# Designing a minibinder against a Bacillaceae phosphoesterase

The target is a phosphoesterase from Bacillaceae, or possibly one domain of it.

Target sequence: MPRVLIISDSHGLTKEVRALKDHYQDQVEQLIHCGDSELDYQDDAMKGYHRVAGNCDYDAEYPEEASFTVAGVNFFVAHGHMDNVKMSLTPITYRASERDANIICHGHSHLAAATKVGDQLVINPGSIRLPRGRREETYAILDWDEDGLYHVHFYQLNGNEVTDLAMTTRLD

Starting binder sequence: MKTKKELDKEFWDLLYEYRLKYPDKDYDEFFYEINDMPYDKRDLNEEEIEKFEKVIEELKKALK

In silico complex, binder last:
């Protein structure tokens, strides 16, 4: 089963971003950082992540968005600060549809959630430093099978699962 | 005058201190004031900088 690591809104955490990469890089197909790392694009902690600029990232090397295919599934990654994600998921889903993406990864709100919107799965992994709405800092793991069954799980940095955030859905 | 980058770093570090000192308190009020402003990558104007500095000062007072 293909798997991806999704983190966001680390706001200067370096050791933790590196530790997540070191732990997961041999277990996942891709590493994704949805923005607001406040680290240089060339920081060793960030290397290997698909990484985008959030509203607190000033290094011009960061792209504003990323899109890519993982095991036949199309991903769209954007921080969400330019997509009004706190008010509506509609703008970011429209942009993702322009990229033929069914998986959307974003951050900005620091609110961990997985939400199905039509044939798209929208994932905010929350913040590994400053959670909102909950006490738990979180990251997300997405895995799926060839039958189009998707599982999203959320974890604290200590590896404990935040089970009430978990989601399983089909996209086809 | 401080840049937006310097204000961002100061704010998020202070908010983290607030989270650690007051783990049972909600910090959404500080979050809304800063994270909901229109922040593309351009610098803030003087009025926006002053607003940001006021939020940082309120957070410092709350940490005393």
């Amino acid at each position: 089963m293909p798997r991806v690591l999704i983190i966001s809104d680390s706001h200067g955490l370096t050791k933790e971003v590196r530790a997540l990469k070191d732990h997961y890089q041999d277990q996942v197909e891709q590493l994704i950082h949805c923005g607001d790392s406040e680290l240089d694009y060339q920081d060793d902690a960030m290397k290997g992540y698909h990484r985008v600029a959030g509203n607190c990232d000033y290094d011009a090397e960061y792209p504003e968005e990323a899109s890519f295919t993982v095991a036949g599934v199309n991903f769209f990654v954007a921080h969400g600060h330019m997509d009004n994600v706190k008010m509506s998921l509609t703008p970011i889903t429209y942009r993702a549809s322009e990229r033929d993406a069914n998986i959307i990864c974003h951050g900005h709100s620091h609110l961990a959630a997985a939400t199905k919107v039509g044939d798209q799965l929208v994932i905010n992994p929350g913040s590994i430093r400053l959670p909102r709405g909950r006490r738990e800092e979180t990251y997300a793991i997405l895995d799926w099978d060839e039958d189009g069954l998707y599982h999203v799980h959320f974890y604290q940095l200590n590896g404990n699962e935040v089970t009430d955030l978990a989601m399983t859905t089909r996209l086809d | 005058m401080k840049t937006k980058k310097e204000l961002d770093k100061e704010f998020w570090d202070l908010l983290y201190e607030y989270r650690l000192k007051y783990p049972d308190k909600d910090y959404d009020e500080f979050f809304y004031e800063i994270n909901d402003m229109p922040y593309d990558k351009r610098d803030l104007n003087e009025e926006e900088i002053e607003k940001f500095e006021k939020v940082i000062e309120e957070l410092k007072k709350a940490l005393k």

All structures and binding effects described here are computed predictions rather than measurements.

## The helices around target L130

Design 1 introduces L15Q into helix 1 of the starting binder, which serves as the working design until a variant improves on it. The mutation is predicted to strongly disfavor binding. Binder L15 packs against target L130, whereas the glutamine variant cannot be placed on the target with confidence. A polar amide is probably a poor substitute for the close hydrophobic fit of two leucines. L15 stays.

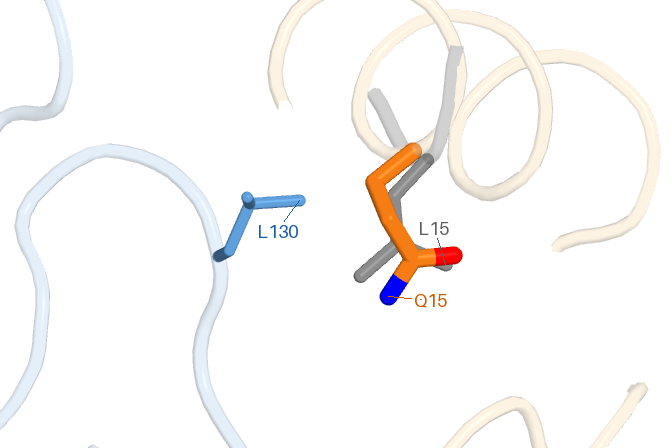
L15Q beside target L130, with the old side chain gray, the new one orange and target residues blue, as in all close-ups. Only one of the repeated predictions is pictured each time, with dashes for its possible hydrogen bonds; the text goes by what most predictions agree on, which may be fewer bonds.

Design 2 combines W12R and R19D in helix 1, leaving a much weaker predicted binder. Binder W12 rests against target H11, C56, H110 and L130. Binder R19 hydrogen-bonds to the backbone of target R129 and R135, packs against P131 and forms a salt bridge with E137. The variant has no reliable binding mode. Losing the broad aromatic surface or reversing the charge near target E137 could each be responsible, and neither mutation is kept.

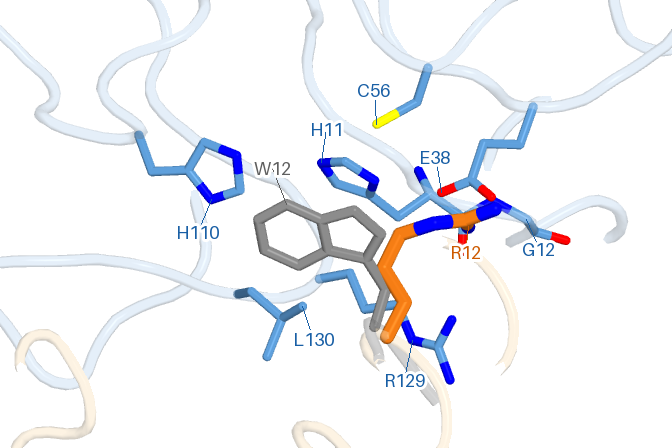
W12R, laid onto the earlier pose, with target H11, C56, H110, R129 and L130 among the residues drawn.

Design 3 makes F31W in helix 2 and, benchmarked against the working design, ranks lower for predicted binding. Both rings pack against target H110 and R132, so the larger indole finds no new partner. Elsewhere, binder D24 trades its salt bridge with target R135 for a backbone hydrogen bond. The contacts give no clear cause, though the site may fit phenylalanine more closely. F31 is retained.

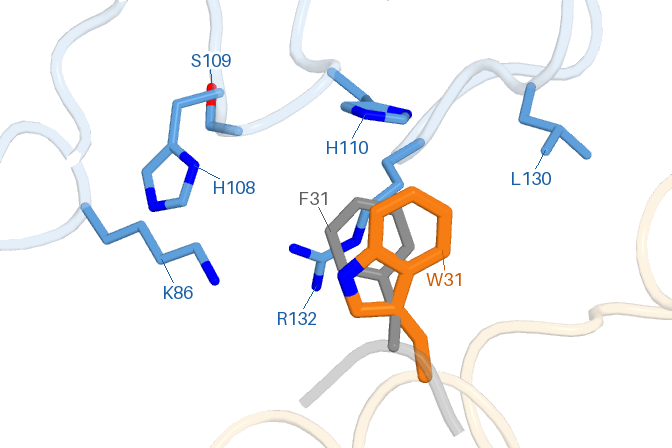
F31W among target residues including H110, L130 and R132.

In design 4, Y16K in helix 1 seems to diminish predicted affinity sharply. The tyrosine lies against target R129 and L130. Lysine still touches L130 and adds a salt bridge with target E137, but gives up R129. An aromatic ring is a good packing partner for arginine, and the new ion pair apparently cannot replace it. Y16 stays.

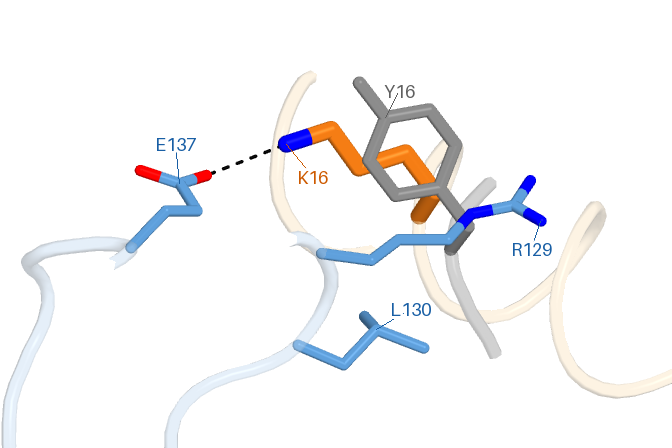
Y16K with target R129, L130 and E137.

Design 5 pairs L15Y in helix 1 with D40T in the loop after helix 2, a combination predicted to strongly disfavor binding. Binder L15 packs against target L130, while binder D40 only grazes target N55. The variant yields no trustworthy complex. Tyrosine may be too bulky for the leucine's place, but the effects cannot be separated, and both mutations are dropped.

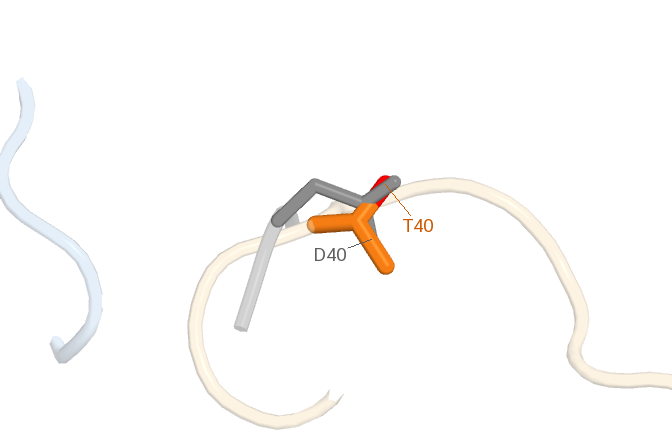
D40T, with no target residue close enough to be drawn.

## Around the target's R129–R135 loop

Design 6 places D24Q in helix 2, which leaves a stronger predicted binder. The aspartate forms a salt bridge with target R135, whereas the glutamine makes no consistent target contact. Meanwhile, binder Y27 gains packing against target L130. The salt bridge is evidently dispensable, and releasing it may let helix 2 settle more favorably. The D24Q variant becomes the working design.

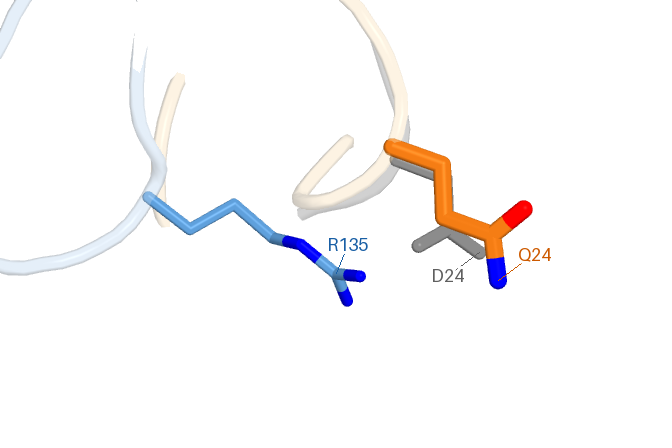
D24Q beside target R135.

Design 7 carries R19K in helix 1 and P38A in the loop after helix 2. Set against the working design, it ranks far lower for predicted binding. Binder R19 engages the target loop through backbone hydrogen bonds and packing, while binder P38 has no regular target partner. No dependable pose emerges for the variant. Lysine preserves charge but lacks arginine's multiple hydrogen-bonding nitrogens, and alanine loosens a backbone that proline restrains. Either could matter, and neither is adopted.

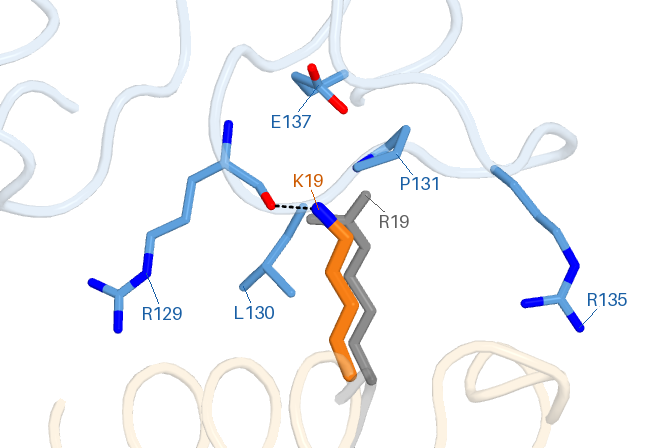
R19K with target R129, L130, P131, R135 and E137.

In design 8, D28Q in helix 2 appears to cut predicted affinity severely. Binder D28 forms a salt bridge with target R132, and with glutamine the binder's placement becomes uncertain. The same substitution helps at position 24, so acids facing this arginine-rich loop must be judged individually. Position 28 seems to need the charge or the short reach of aspartate, and D28 remains.

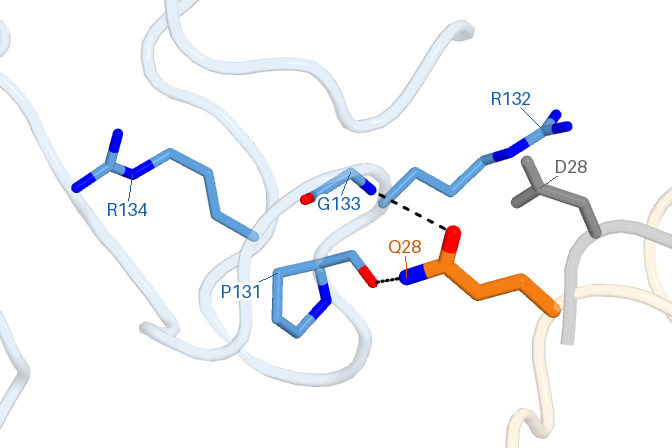
D28Q with target P131, R132, G133 and R134.

## Helix 2 and its neighbors

Design 9 introduces K41Y into the loop after helix 2 and is predicted to strongly disfavor binding. The lysine merely brushes target A53, yet the tyrosine variant has no convincing bound arrangement. So faint a contact does not explain the loss, although a bulky ring could disturb the binder's loop. K41 is kept.

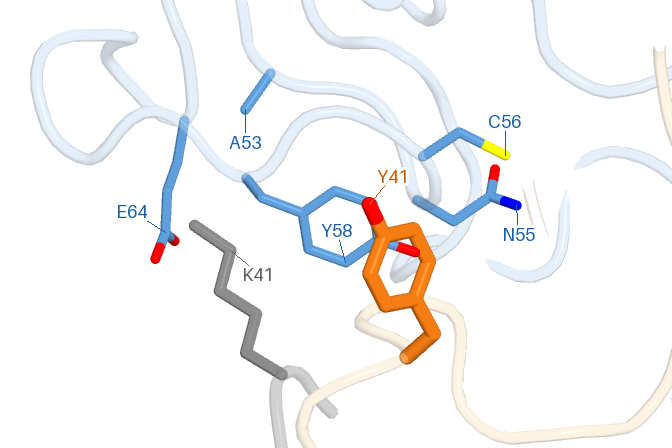
K41Y, laid onto the earlier pose, with target A53, N55, C56, Y58 and E64.

Design 10 joins N35D, at the end of helix 2, with P38A, leaving a much weaker predicted binder. Binder position 35 exchanges a hydrogen bond to the backbone of target H108 for a salt bridge with target K86, and A38 just reaches target N55. Binder Y39 picks up target N55, K86 and R132. However, binder K4 loses its packing against target Y58, binder F31 loses target H110, and binder Y32 loses its hydrogen bond to target R132. The interface appears to shift, but this design alone cannot show which mutation is responsible. The pair is discarded.

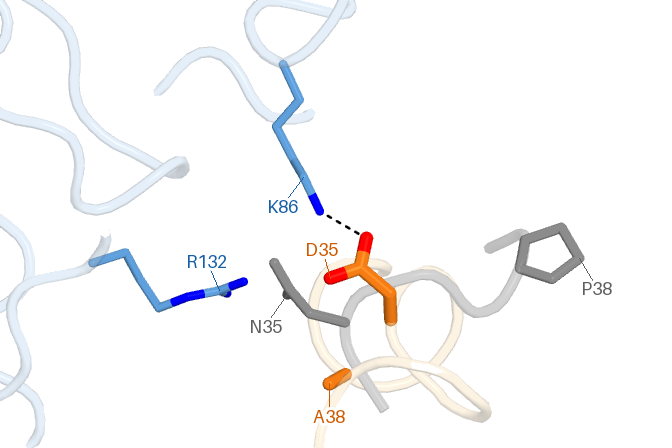
N35D and P38A with target K86 and R132, the old binder laid onto the new pose.

Design 11 makes F31P and ranks far below the working design for predicted binding. Binder F31 packs against target S109, H110 and R132, and the proline variant cannot be positioned reliably. Proline removes the aromatic surface and lacks the backbone NH that helical hydrogen bonding requires, so it probably harms both the contact and helix 2 itself. F31 stays.

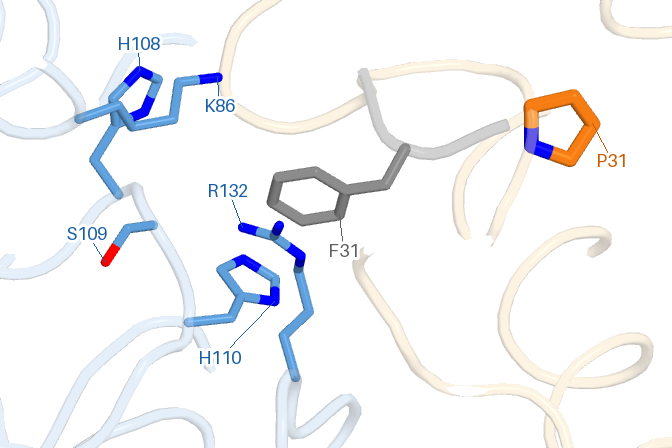
F31P, laid onto the earlier pose, with target K86, H108, S109, H110 and R132.

In design 12, L15I in helix 1 seems to diminish predicted affinity greatly. Isoleucine still packs against target L130, but binder Y27 loses that residue, binder F31 loses target H110, and binder Y32 loses its hydrogen bond to target R132. New polar contacts from binder D28, Y39 and D40 do not compensate. Isoleucine branches closer to the backbone and may displace helix 2. Together with designs 1 and 5, this suggests that position 15 needs leucine's shape as well as its hydrophobicity. L15 is retained.

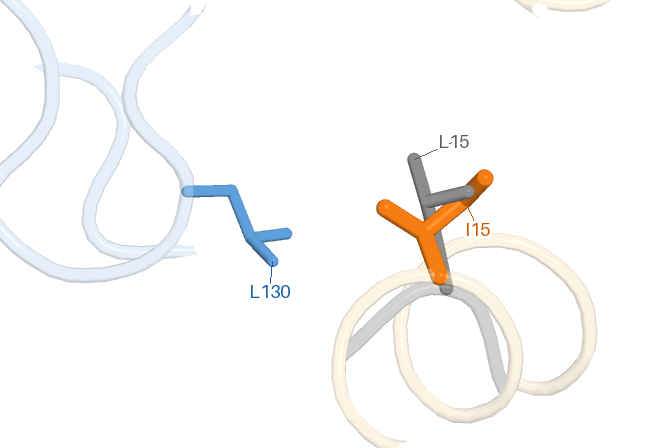
L15I beside target L130.

Design 13 places M37L in the loop after helix 2, where it is predicted to disfavor binding. Neither side chain touches the target consistently, so the contacts offer no explanation. Any effect may act through the binder's own packing. M37 remains.

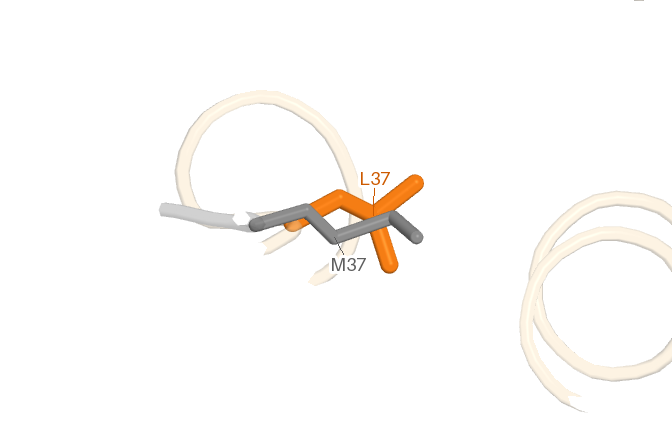
M37L, with no target residue near enough to be shown.

Design 14 tests N35D alone, which leaves a stronger predicted binder. In place of the asparagine's hydrogen bond to the backbone of target H108, the aspartate forms salt bridges with target K86 and R132. A carboxylate is well suited to these positive neighbors. Binder D28 gains a hydrogen bond to the backbone of target G133, and binder D40 and R42 reach target H108 and Y58, respectively. Some helix 1 contacts lapse, including binder W12 with target C56.

N35D joins D24Q in the working design. Since design 10 differs from this one only by P38A, that mutation appears to account for its decline, and may also contribute in design 7.

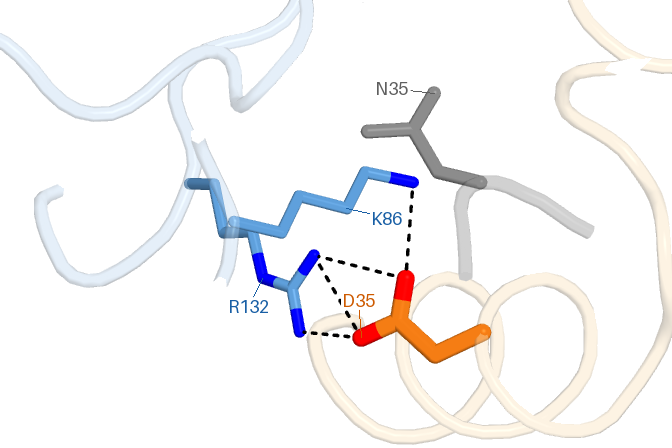
N35D with target K86 and R132, the old binder laid onto the new pose.

## The binder's loops and adjoining helices

Design 15 introduces D43V into the loop after helix 2 and ranks about equally with the working design for predicted binding. Neither aspartate nor valine makes a lasting target contact, which fits the tolerance of so different a side chain. The working design is unchanged.

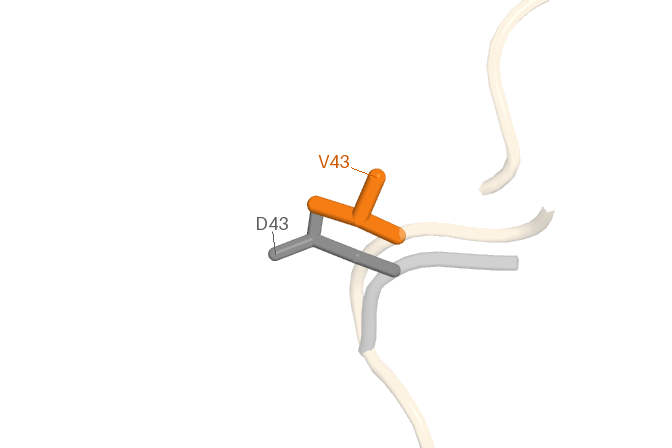
D43V, with no target residue within drawing range.

In design 16, D8N in helix 1 appears to lower predicted affinity steeply. Binder D8 packs against target C56 and hydrogen-bonds to target Y58. Asparagine keeps only the hydrogen bond, and binder K4 loses its own hydrogen bond to Y58. Contacts also shift farther away, with binder W12 gaining a hydrogen bond to target H11 and binder D28 moving from target G133 to R132. The carboxylate, a stronger acceptor than the amide, may help seat this end of helix 1. D8 stays.

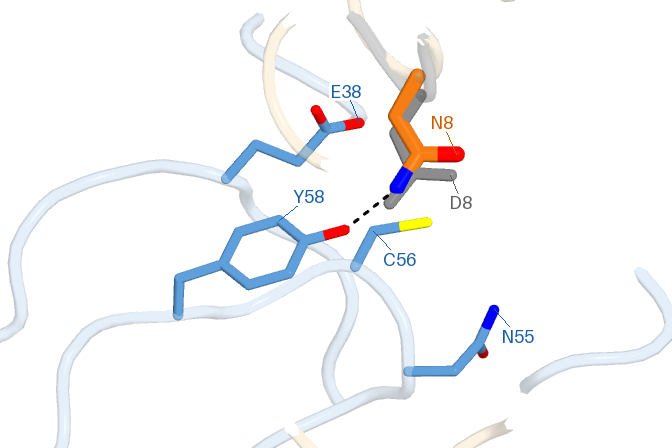
D8N with target E38, N55, C56 and Y58.

Design 17 combines F31Y and D35E in helix 2, a pairing predicted to strongly disfavor binding. The tyrosine keeps its packing against target H110 and R132 and adds hydrogen bonds to H110 and the backbone of target L130. The longer glutamate retains the salt bridge with target K86 but loses that with R132. Binder D28 again switches from target G133 to R132, and binder D40 loses target H108. Either the added hydroxyl or the longer acid could upset the fit, so extra hydrogen bonds are no guarantee of improvement. Neither mutation is kept.

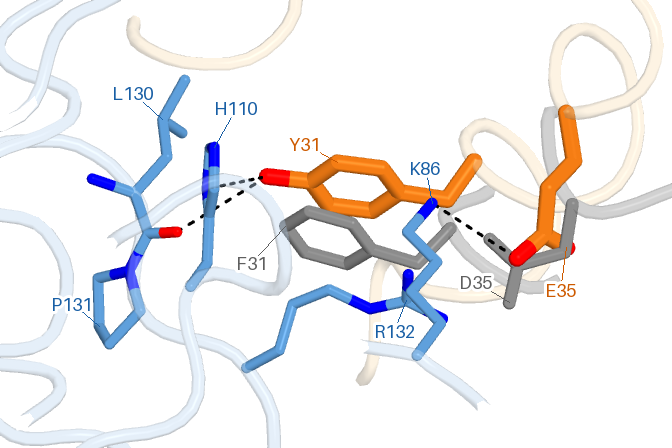
F31Y and D35E with target K86, H110, L130, P131 and R132.

Design 18 makes P23Y in the loop between helices 1 and 2, leaving a far weaker predicted binder. Binder P23 hydrogen-bonds through its backbone to target R135, whereas tyrosine finds no stable partner. Binder Y39 gains packing against target N55 and H108, but binder D28, D40 and R42 lose hydrogen bonds to target G133, H108 and D57, respectively. Such distant changes suggest that the proline shapes the turn that positions helix 2. P23 is retained.

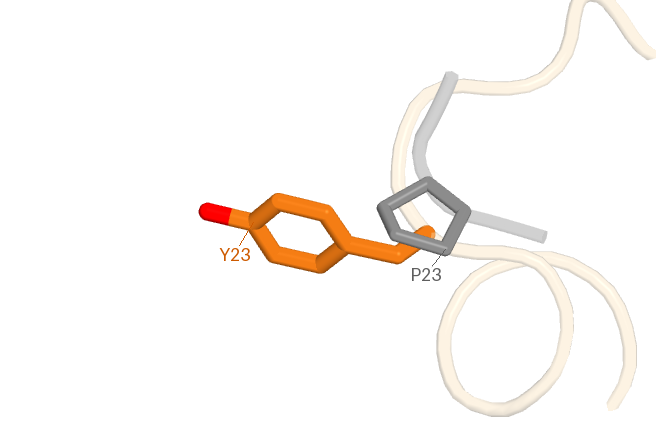
P23Y, with no target residue close enough to appear.

Design 19 pairs E33K in helix 2 with D43V and, compared with the working design, ranks higher for predicted binding. Neither position holds a target contact before or after. Elsewhere, binder Q24 gains packing and a hydrogen bond to the backbone of target R134, and binder Y39 packs against target N55. Binder P23 and Q24 lose backbone hydrogen bonds to target R135, and binder Y32 no longer packs against target R132. Because D43V alone is about neutral, E33K probably contributes, either by itself or through the combination. The effect appears indirect, and the contacts do not establish its cause. Both mutations are carried forward.

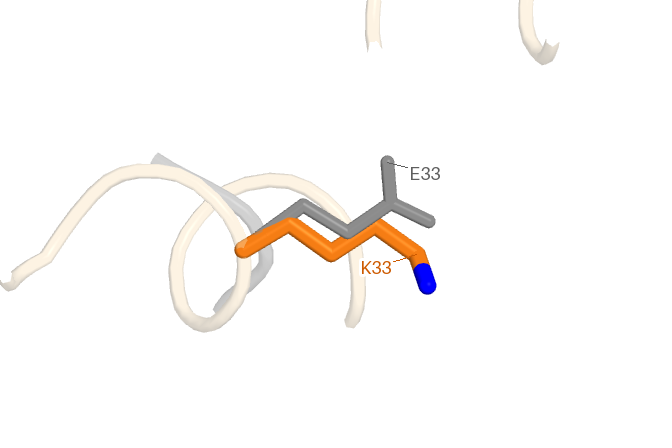
E33K, with no target residue near enough to be drawn.

## The complete interface

Design 19 is the best overall, carrying D24Q, E33K, N35D and D43V. It ranks far above the starting binder for predicted binding, and its interface is modelled with confidence.

Final binder sequence: MKTKKELDKEFWDLLYEYRLKYPQKDYDEFFYKIDDMPYDKRVLNEEEIEKFEKVIEELKKALK

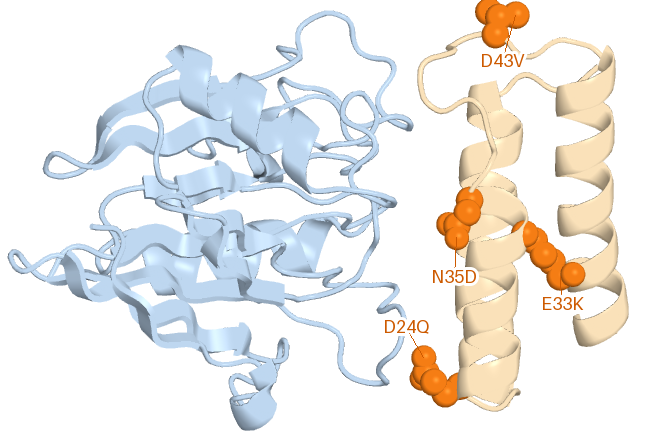
The whole final complex, with the target pale blue, the binder pale orange and side chains that differ from the start as orange spheres.

The predictions favor a closely fitted hydrophobic center around target L130 and H110, supplied by binder W12, L15, Y16 and F31. Position 15 prefers leucine even to isoleucine, position 16 prefers its aromatic ring to lysine, and position 31 does best with phenylalanine. Binder W12 and R19 are both well connected, although each is mutated only alongside another residue.

Around this center, the predictions favor short acids at particular sites: binder D8 against target C56 and Y58, D28 beside target R132 and G133, and D35 between target K86 and R132. Position 24 does better with neutral glutamine, which finally lies against target R134 and R135, while binder R19 and Y27 hydrogen-bond to the backbone of the same target loop.

Residues with little side-chain contact also matter, and the models favor keeping binder P23, M37, P38 and K41, with K33 and V43 added together. They argue against proline within helix 2, extra bulk in the hydrophobic center, replacing D8 or D28 with an amide, and giving up well-fitted packing for a new polar contact.